# Mutating a nanobody against a bacterial nucleotidyltransferase domain protein

The target is a bacterial protein containing a nucleotidyltransferase domain. The site combines helical surface with neighboring loops, mixing hydrophobic and charged side chains. All structures and binding effects here are inferred by computation rather than observed.

Target: MPKATPKFDFTRIDRRTARVTPALIAAVRDRIIEHLRPEKIILFGSRAKGRATPASDIDLMLVLNNNHPLSGVKQRDRFGAVLDLFRYRSFGLDAIVLTDAEVEKIRRENEGEWDLMLEILEEGKIIYDNCQSENKRAPSTTRARMVSQG

Starting nanobody: QVQLVETGGGLVQAGGSLRLSCVASGGTVNFIVLGWFRQAPGKERDFVAGIVAISGNTYYQDSVKGRFTISRDNAKNTVYLQMNSLKPEDTAVYYCKADYRYSPNWEDSGDVWGRGTLVTVSS

Structure prediction before any mutation:
Amino acid sequence: MPKATPKFDFTRIDRRTARVTPALIAAVRDRIIEHLRPEKIILFGSRAKGRATPASDIDLMLVLNNNHPLSGVKQRDRFGAVLDLFRYRSFGLDAIVLTDAEVEKIRRENEGEWDLMLEILEEGKIIYDNCQSENKRAPSTTRARMVSQG
Amino acid sequence: QVQLVETGGGLVQAGGSLRLSCVASGGTVNFIVLGWFRQAPGKERDFVAGIVAISGNTYYQDSVKGRFTISRDNAKNTVYLQMNSLKPEDTAVYYCKADYRYSPNWEDSGDVWGRGTLVTVSS
């Protein structure tokens, strides 16, 4: 029988969140998905590189689709929206929140050069991707440039 | 089958006010994030205001801060945009957007646009 998954309570002080475990990271991911509905969540920093301790921060990049209701909000306020989900946290949390258009801009403007955002996008650990959890609904003609039939 | 219907658009003199309403219907859903966007003629659709359902926190494009207020009435499944001190550059079709889920499981989520309501601000 599978063991019960720990249930963390982000609406009040929960001392179990002082130690960052894989179960806590999964719970943080799930709460973000539930209340912000991003397209993608990427873990980066020491945790993505396998060098983290239980005291290390959780470093996340979120990608929002261009039509997300927060897509026009400044980066500081997007970060604030993530932090508001974890007001009673006992762990370090850092979040960078980009739109699909901003990701494409970063890729275009930094081709062939080192850039921190590009490093996160290329080498970070994807812990959620809406494309993998739902069917793509784009028409085949939208993607036909790579395949004659699509 | 969630549907959004915007009302409250119309013609108004510069300096005037309008209140847009966006009523959600068509099933039991939990809203995640709601927002207003606008599209002026010949331009791309642009963010105006947003609200995160769980926190109630609101966010605005800089050009509308202090003039526009987004709010919700959960009992009526309605989101509002109060627009004050209107300017000719606010002229656009205004769209309501909702991201929602059908259940506690985030995998049963979706998003929907309203049909829009025209706001014309004359000088």
């Amino acid at each position: 029988m599978p063991k019960a998954t720990p249930k963390f309570d982000f609406t009040r002080i929960d001392r179990r969140t002082a130690r960052v475990t894989p179960a806590l990271i999964a719970a943080v991911r799930d709460r973000i998905i539930e209340h912000l509905r991003p397209e993608k969540i990427i873990l980066f920093g020491s945790r993505a590189k396998g060098r983290a301790t239980p005291a290390s921060d959780i470093d996340l990049m979120l990608v929002l689709n261009n039509n997300h209701p927060l897509s026009g909000v400044k980066q500081r306020d997007r970060f604030g929206a993530v932090l508001d989900l974890f007001r009673y946290r006992s762990f370090g949390l850092d979040a960078i929140v980009l739109t699909d258009a901003e990701v494409e801009k970063i890729r275009r403007e930094n081709e062939g050069e080192w850039d921190l955002m590009l490093e996160i996008l290329e080498e970070g650990k994807i812990i959620y991707d809406n494309c993998q959890s739902e069917n793509k609904r784009a028409p085949s003609t939208t993607r036909a440039r790579m395949v004659s039939q699509g | 089958q969630v549907q959004l219907v915007e009302t409250g658009g119309g013609l108004v003199q510069a300096g005037g006010s309008l209140r847009l309403s966006c009523v959600a219907s068509g099933g039991t859903v939990n809203f995640i994030v709601l927002g207003w966007f606008r599209q002026a003629p010949g331009k791309e659709r642009d963010f105006v205001a947003g609200i995160v359902a769980i926190s109630g926190n609101t966010y605005y494009q800089d050009s509308v801060k202090g003039r526009f207020t987004i709010s919700r009435d959960n009992a009526k499944n309605t989101v509002y945009l109060q627009m004050n001190s209107l300017k000719p550059e606010d002229t656009a079709v205004y769209y309501c957007k909702a991201d929602y889920r059908y259940s506690p499981n985030w995998e049963d989520s979706g998003d929907v646009w309203g049909r829009g309501t025209l706001v014309t601000v004359s000088s």

Numbering runs sequentially along each chain, without an antibody scheme. In the starting model, CDR1, CDR2 and part of the framework cover target H35, L36 and the loop around P69, while CDR3 reaches target I33, E34 and R37. Mutations are always in the binder, and each variant is compared with its parent, the best design so far.

## I54V + D111S

Adding I54V + D111S should make binding much weaker. In the parent, CDR2's I54 rests against target H35, and CDR3's D111 forms a salt bridge with target R37. Valine shortens the first side chain and serine removes the second's charge. The variant cannot be placed reliably on the target, and either mutation could be responsible.

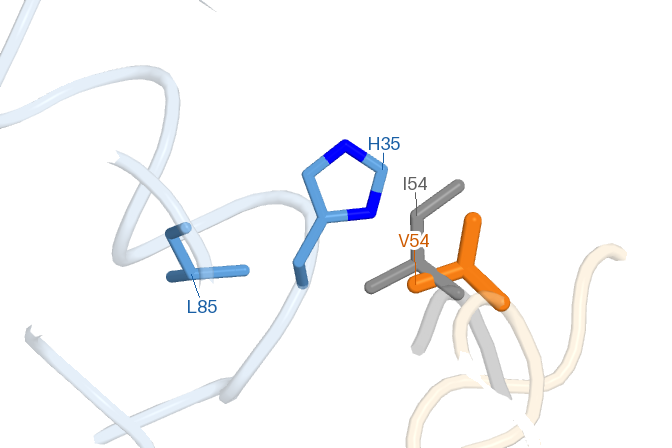
I54V laid onto the parent's pose near target H35 and L85, with the old side chain gray, the new one orange and target residues blue. Only one of the repeated predictions is pictured each time, with dashes for its possible hydrogen bonds; a bond that most other predictions lack is treated as absent in the text.

## G35N + Y100W

After G35N + Y100W, predicted affinity is far lower. G35 in CDR1 only grazes target P69, as Y100 in CDR3 does target R37. Both replacements add bulk, so crowding is plausible, but no dependable model of the complex emerges to show it. The parent stays.

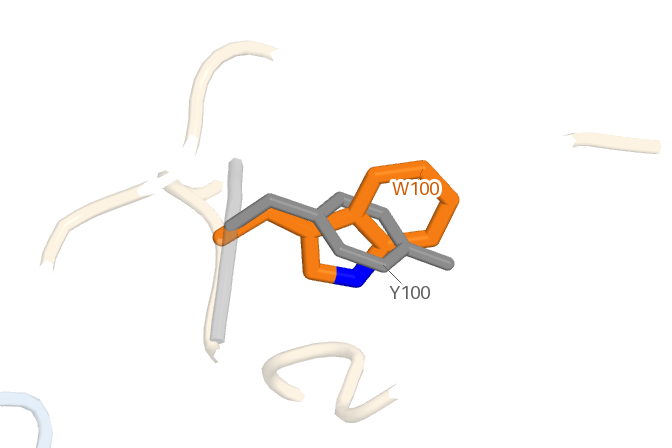
Y100W laid onto the parent's pose, with no target residue close enough to draw.

## L34Y

The expected effect of L34Y on affinity is strongly detrimental. CDR1's L34 hardly meets target P69, so its contacts don't explain why the variant has no convincing pose. This position usually points into a nanobody's core, where tyrosine might disturb the support for CDR1.

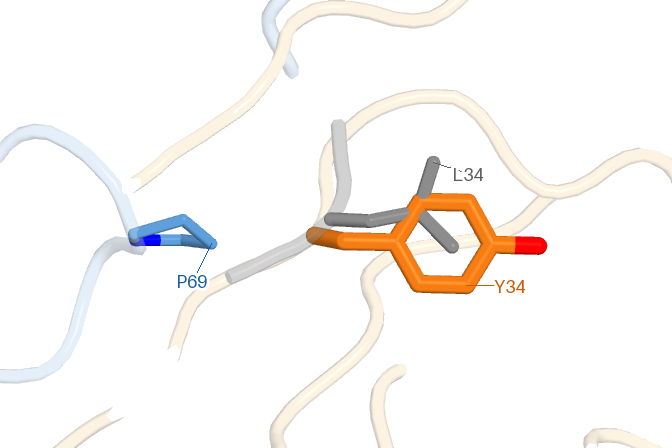
L34Y beside target P69.

## Y59D + S109G

Following Y59D + S109G, the target is predicted to be bound far worse than by the parent. CDR2's Y59 lies across target L70, V73 and D77, while CDR3's S109 touches and hydrogen-bonds to target R37. Aspartate replaces a broad ring with a negative charge near D77, and glycine removes the serine hydroxyl. Either could explain why the binding mode becomes uncertain.

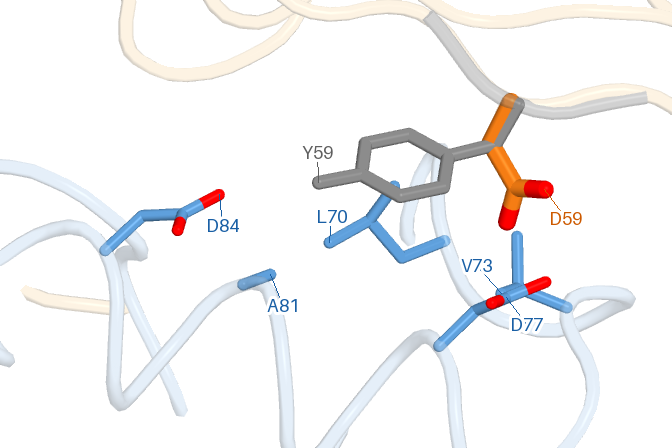
Y59D laid onto the parent's pose among target L70, V73, D77, A81 and D84.

## G35L + D99R

The G35L + D99R variant is one to drop, with much poorer computed binding and no trustworthy pose. CDR3's D99 originally contacts target P69 and forms a salt bridge with target R37, which arginine would be expected to repel. Leucine also fills space near P69 that G35 left open, so the two effects can't be separated.

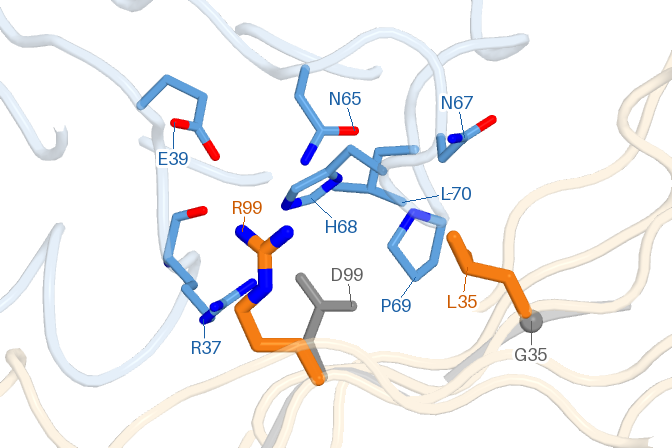
G35L + D99R laid onto the parent's pose near target R37, H68 and P69.

## W106V + S109F

Adding W106V + S109F should leave binding about the same. In CDR3, W106 sits against target I33, whereas valine makes no lasting contact. F109 gives up serine's hydrogen bond to target R37 but spreads over I33, E34 and R37, so one ring may be standing in for the other. The pose moves, separating binder V33 from target L70 and binder D99 from target P69. The parent is retained.

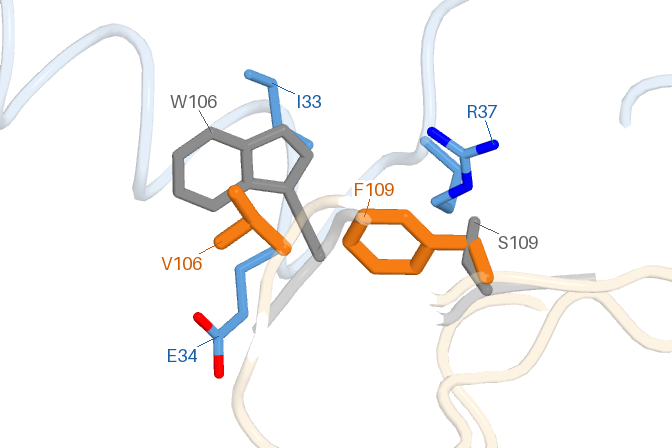
W106V + S109F near target I33, E34 and R37, with the parent laid onto the new pose.

## D99Y

After D99Y, predicted affinity is much higher, and this becomes the parent. Tyrosine sacrifices the salt bridge with target R37, yet still touches R37 and P69 and adds H68. Its ring probably suits the flat faces of arginine, histidine and proline better than a small carboxylate does.

The gain comes despite a shift in pose that costs the contacts of binder I32 with target L36 and binder V33 with target L70, plus binder K97's hydrogen bond to the target N67 backbone.

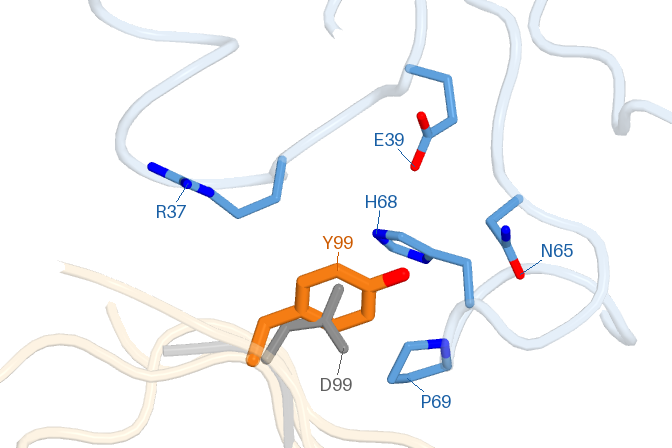
D99Y among target R37, N65, H68 and P69.

## L34D + E107Y

For L34D + E107Y, the computed effect on affinity is a large loss. Position 34 still just brushes target P69. In CDR3, E107 had no stable partner, and tyrosine only skims target R145 and M146. Binder I32 even regains target L36, so the contacts don't account for the result. Burying aspartate in the nanobody's core is a possible cause.

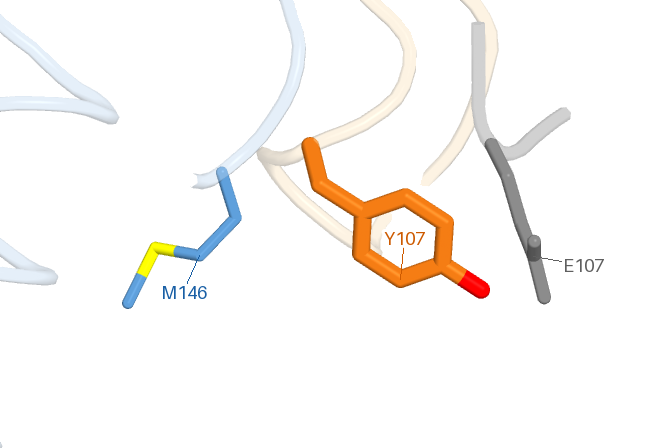
E107Y near target M146, with the parent laid onto the new pose.

## E107A + G110D

Following E107A + G110D, the target should be bound better than by the parent, and both mutations join D99Y. Neither CDR3 position had a consistent contact before. Now D110 forms a salt bridge with target R145, while A107 lightly touches target N135. The pose adjusts, bringing binder I32, R101 and W106 against target L36, E34 and I33, respectively. The new charge pair is an appealing explanation, but neither mutation is tested alone.

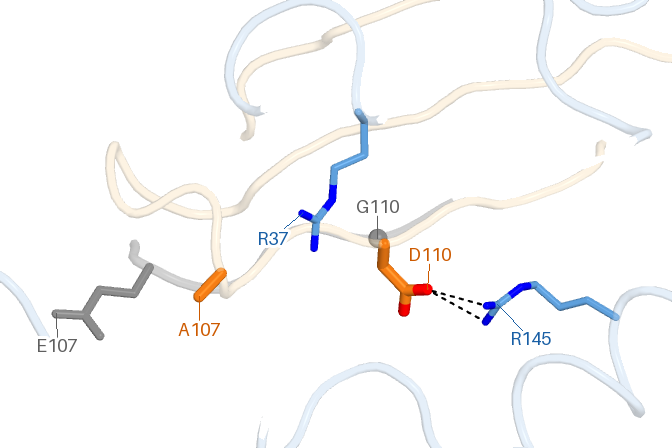
E107A + G110D with target R37 and R145, the parent laid onto the new pose.

## N30D + V52I

The N30D + V52I variant is set aside, since it is predicted to bind worse. Position 30 in CDR1 stays clear of the target. In CDR2, isoleucine keeps valine's contacts with target L36 and L70 and adds A81. However, the binder shifts: I32 leaves target L36, and R101 loses both its packing and its hydrogen bond at target E34. Those losses may outweigh the extra contact.

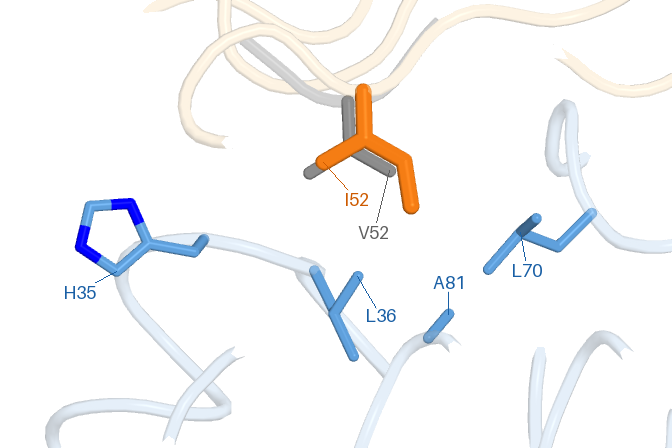
V52I among target H35, L36, L70 and A81.

## I32L + I54F

Adding I32L + I54F should weaken binding sharply. CDR1's I32 nestles against target H35, L36 and R37, and I54 also meets H35. Both replacements remain hydrophobic, but one moves a branch and the other adds a ring. No credible pose results, suggesting that shape matters at one or both positions.

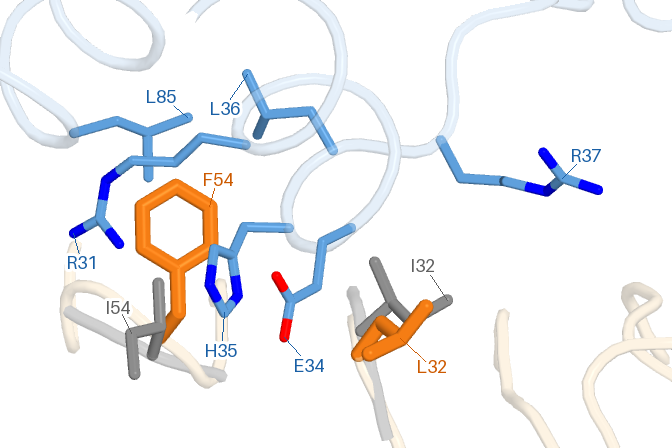
I32L + I54F laid onto the parent's pose near target H35, L36 and R37.

## Y99A

After Y99A, modelled affinity is far lower and the binder's placement is unclear. Alanine removes the ring that spans target R37, H68 and P69. This suggests that D99Y did more than remove a charge: aspartate at least offered a salt bridge, tyrosine offers a broad surface, and alanine offers neither.

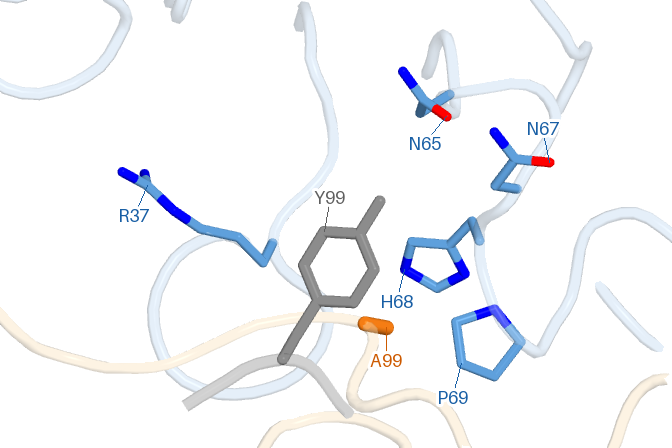
Y99A laid onto the parent's pose near target R37, H68 and P69.

## I32V + G50I

The predicted effect of I32V + G50I on affinity is severely detrimental. V32 keeps target L36 and R37 but loses H35. In CDR2, G50 scarcely reached target P69, whereas isoleucine presses against P69 and L70.

The binder resettles. Its V52, I54 and Y59 gain contacts with target H35, E34 and D84, but its V33, F47 and V52 lose target L36, P69 and L70, respectively. I50 may be wedging the hydrophobic surfaces apart, though V32 could contribute.

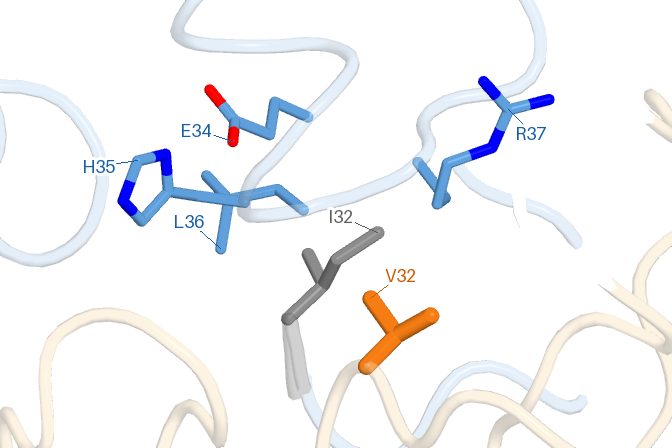
I32V beside target E34, H35, L36 and R37.

## D108E

Following D108E, the target is expected to be bound about as well as by the parent, which stays. This CDR3 position has no persistent target contact with either acid, so the extra methylene apparently changes little.

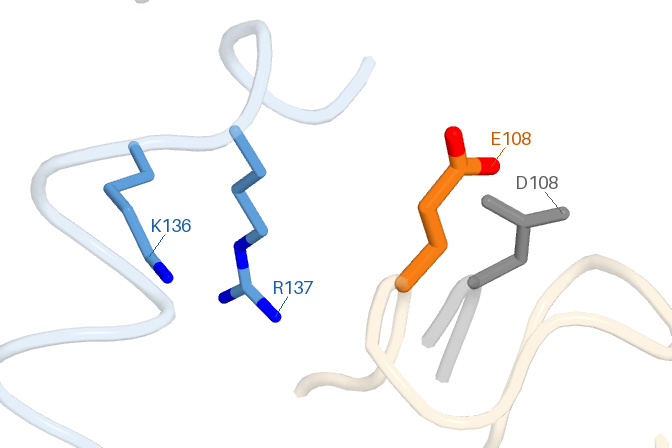
D108E near target K136 and R137.

## G50D

The G50D variant is discarded, with far weaker predicted binding and no well-defined pose. Aspartate would put a charge beside nonpolar target P69 and L70, where glycine made only a glancing contact. Together with the G50I variant, this suggests there is little room here.

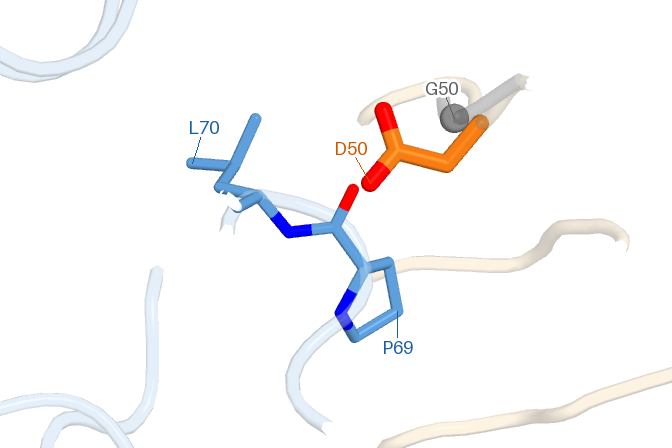
G50D laid onto the parent's pose beside target P69 and L70.

## What the target wants from a binder

The best design is D99Y + E107A + G110D, with a confidently modelled interface and much better predicted binding than the start.

Final nanobody: QVQLVETGGGLVQAGGSLRLSCVASGGTVNFIVLGWFRQAPGKERDFVAGIVAISGNTYYQDSVKGRFTISRDNAKNTVYLQMNSLKPEDTAVYYCKAYYRYSPNWADSDDVWGRGTLVTVSS

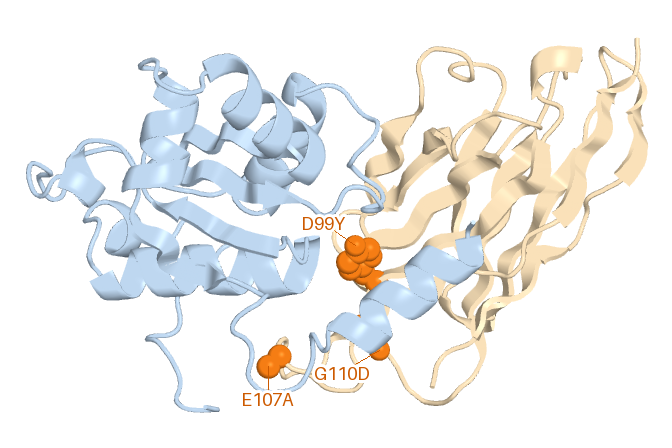
The final complex, with the target pale blue, the binder pale orange and the mutated side chains as orange spheres.

The predictions favor an aromatic side chain at binder position 99, covering target R37, H68 and P69. Around it, binder I32, V33, V52 and I54 supply compact hydrophobic cover for the patch formed by target H35, L36, P69 and L70. Binder F37, F47 and Y59 lay rings along the P69 loop, and W106 meets target I33 and E34.

Polar partners complete the modelled interface. Binder D62, D110 and D111 pair with target K74, R145 and R137, the last replacing D111's original partner, R37. Binder N57, R101 and S109 hydrogen-bond to target D84, the E34 backbone and R37. Their individual contributions are untested.

The predictions argue against alanine at binder position 99, tyrosine at 34 and aspartate at 50. More tentatively, because the evidence comes from paired mutations, they favor keeping G35 small, Y59 aromatic, and I32, V52 and I54 in their present shapes.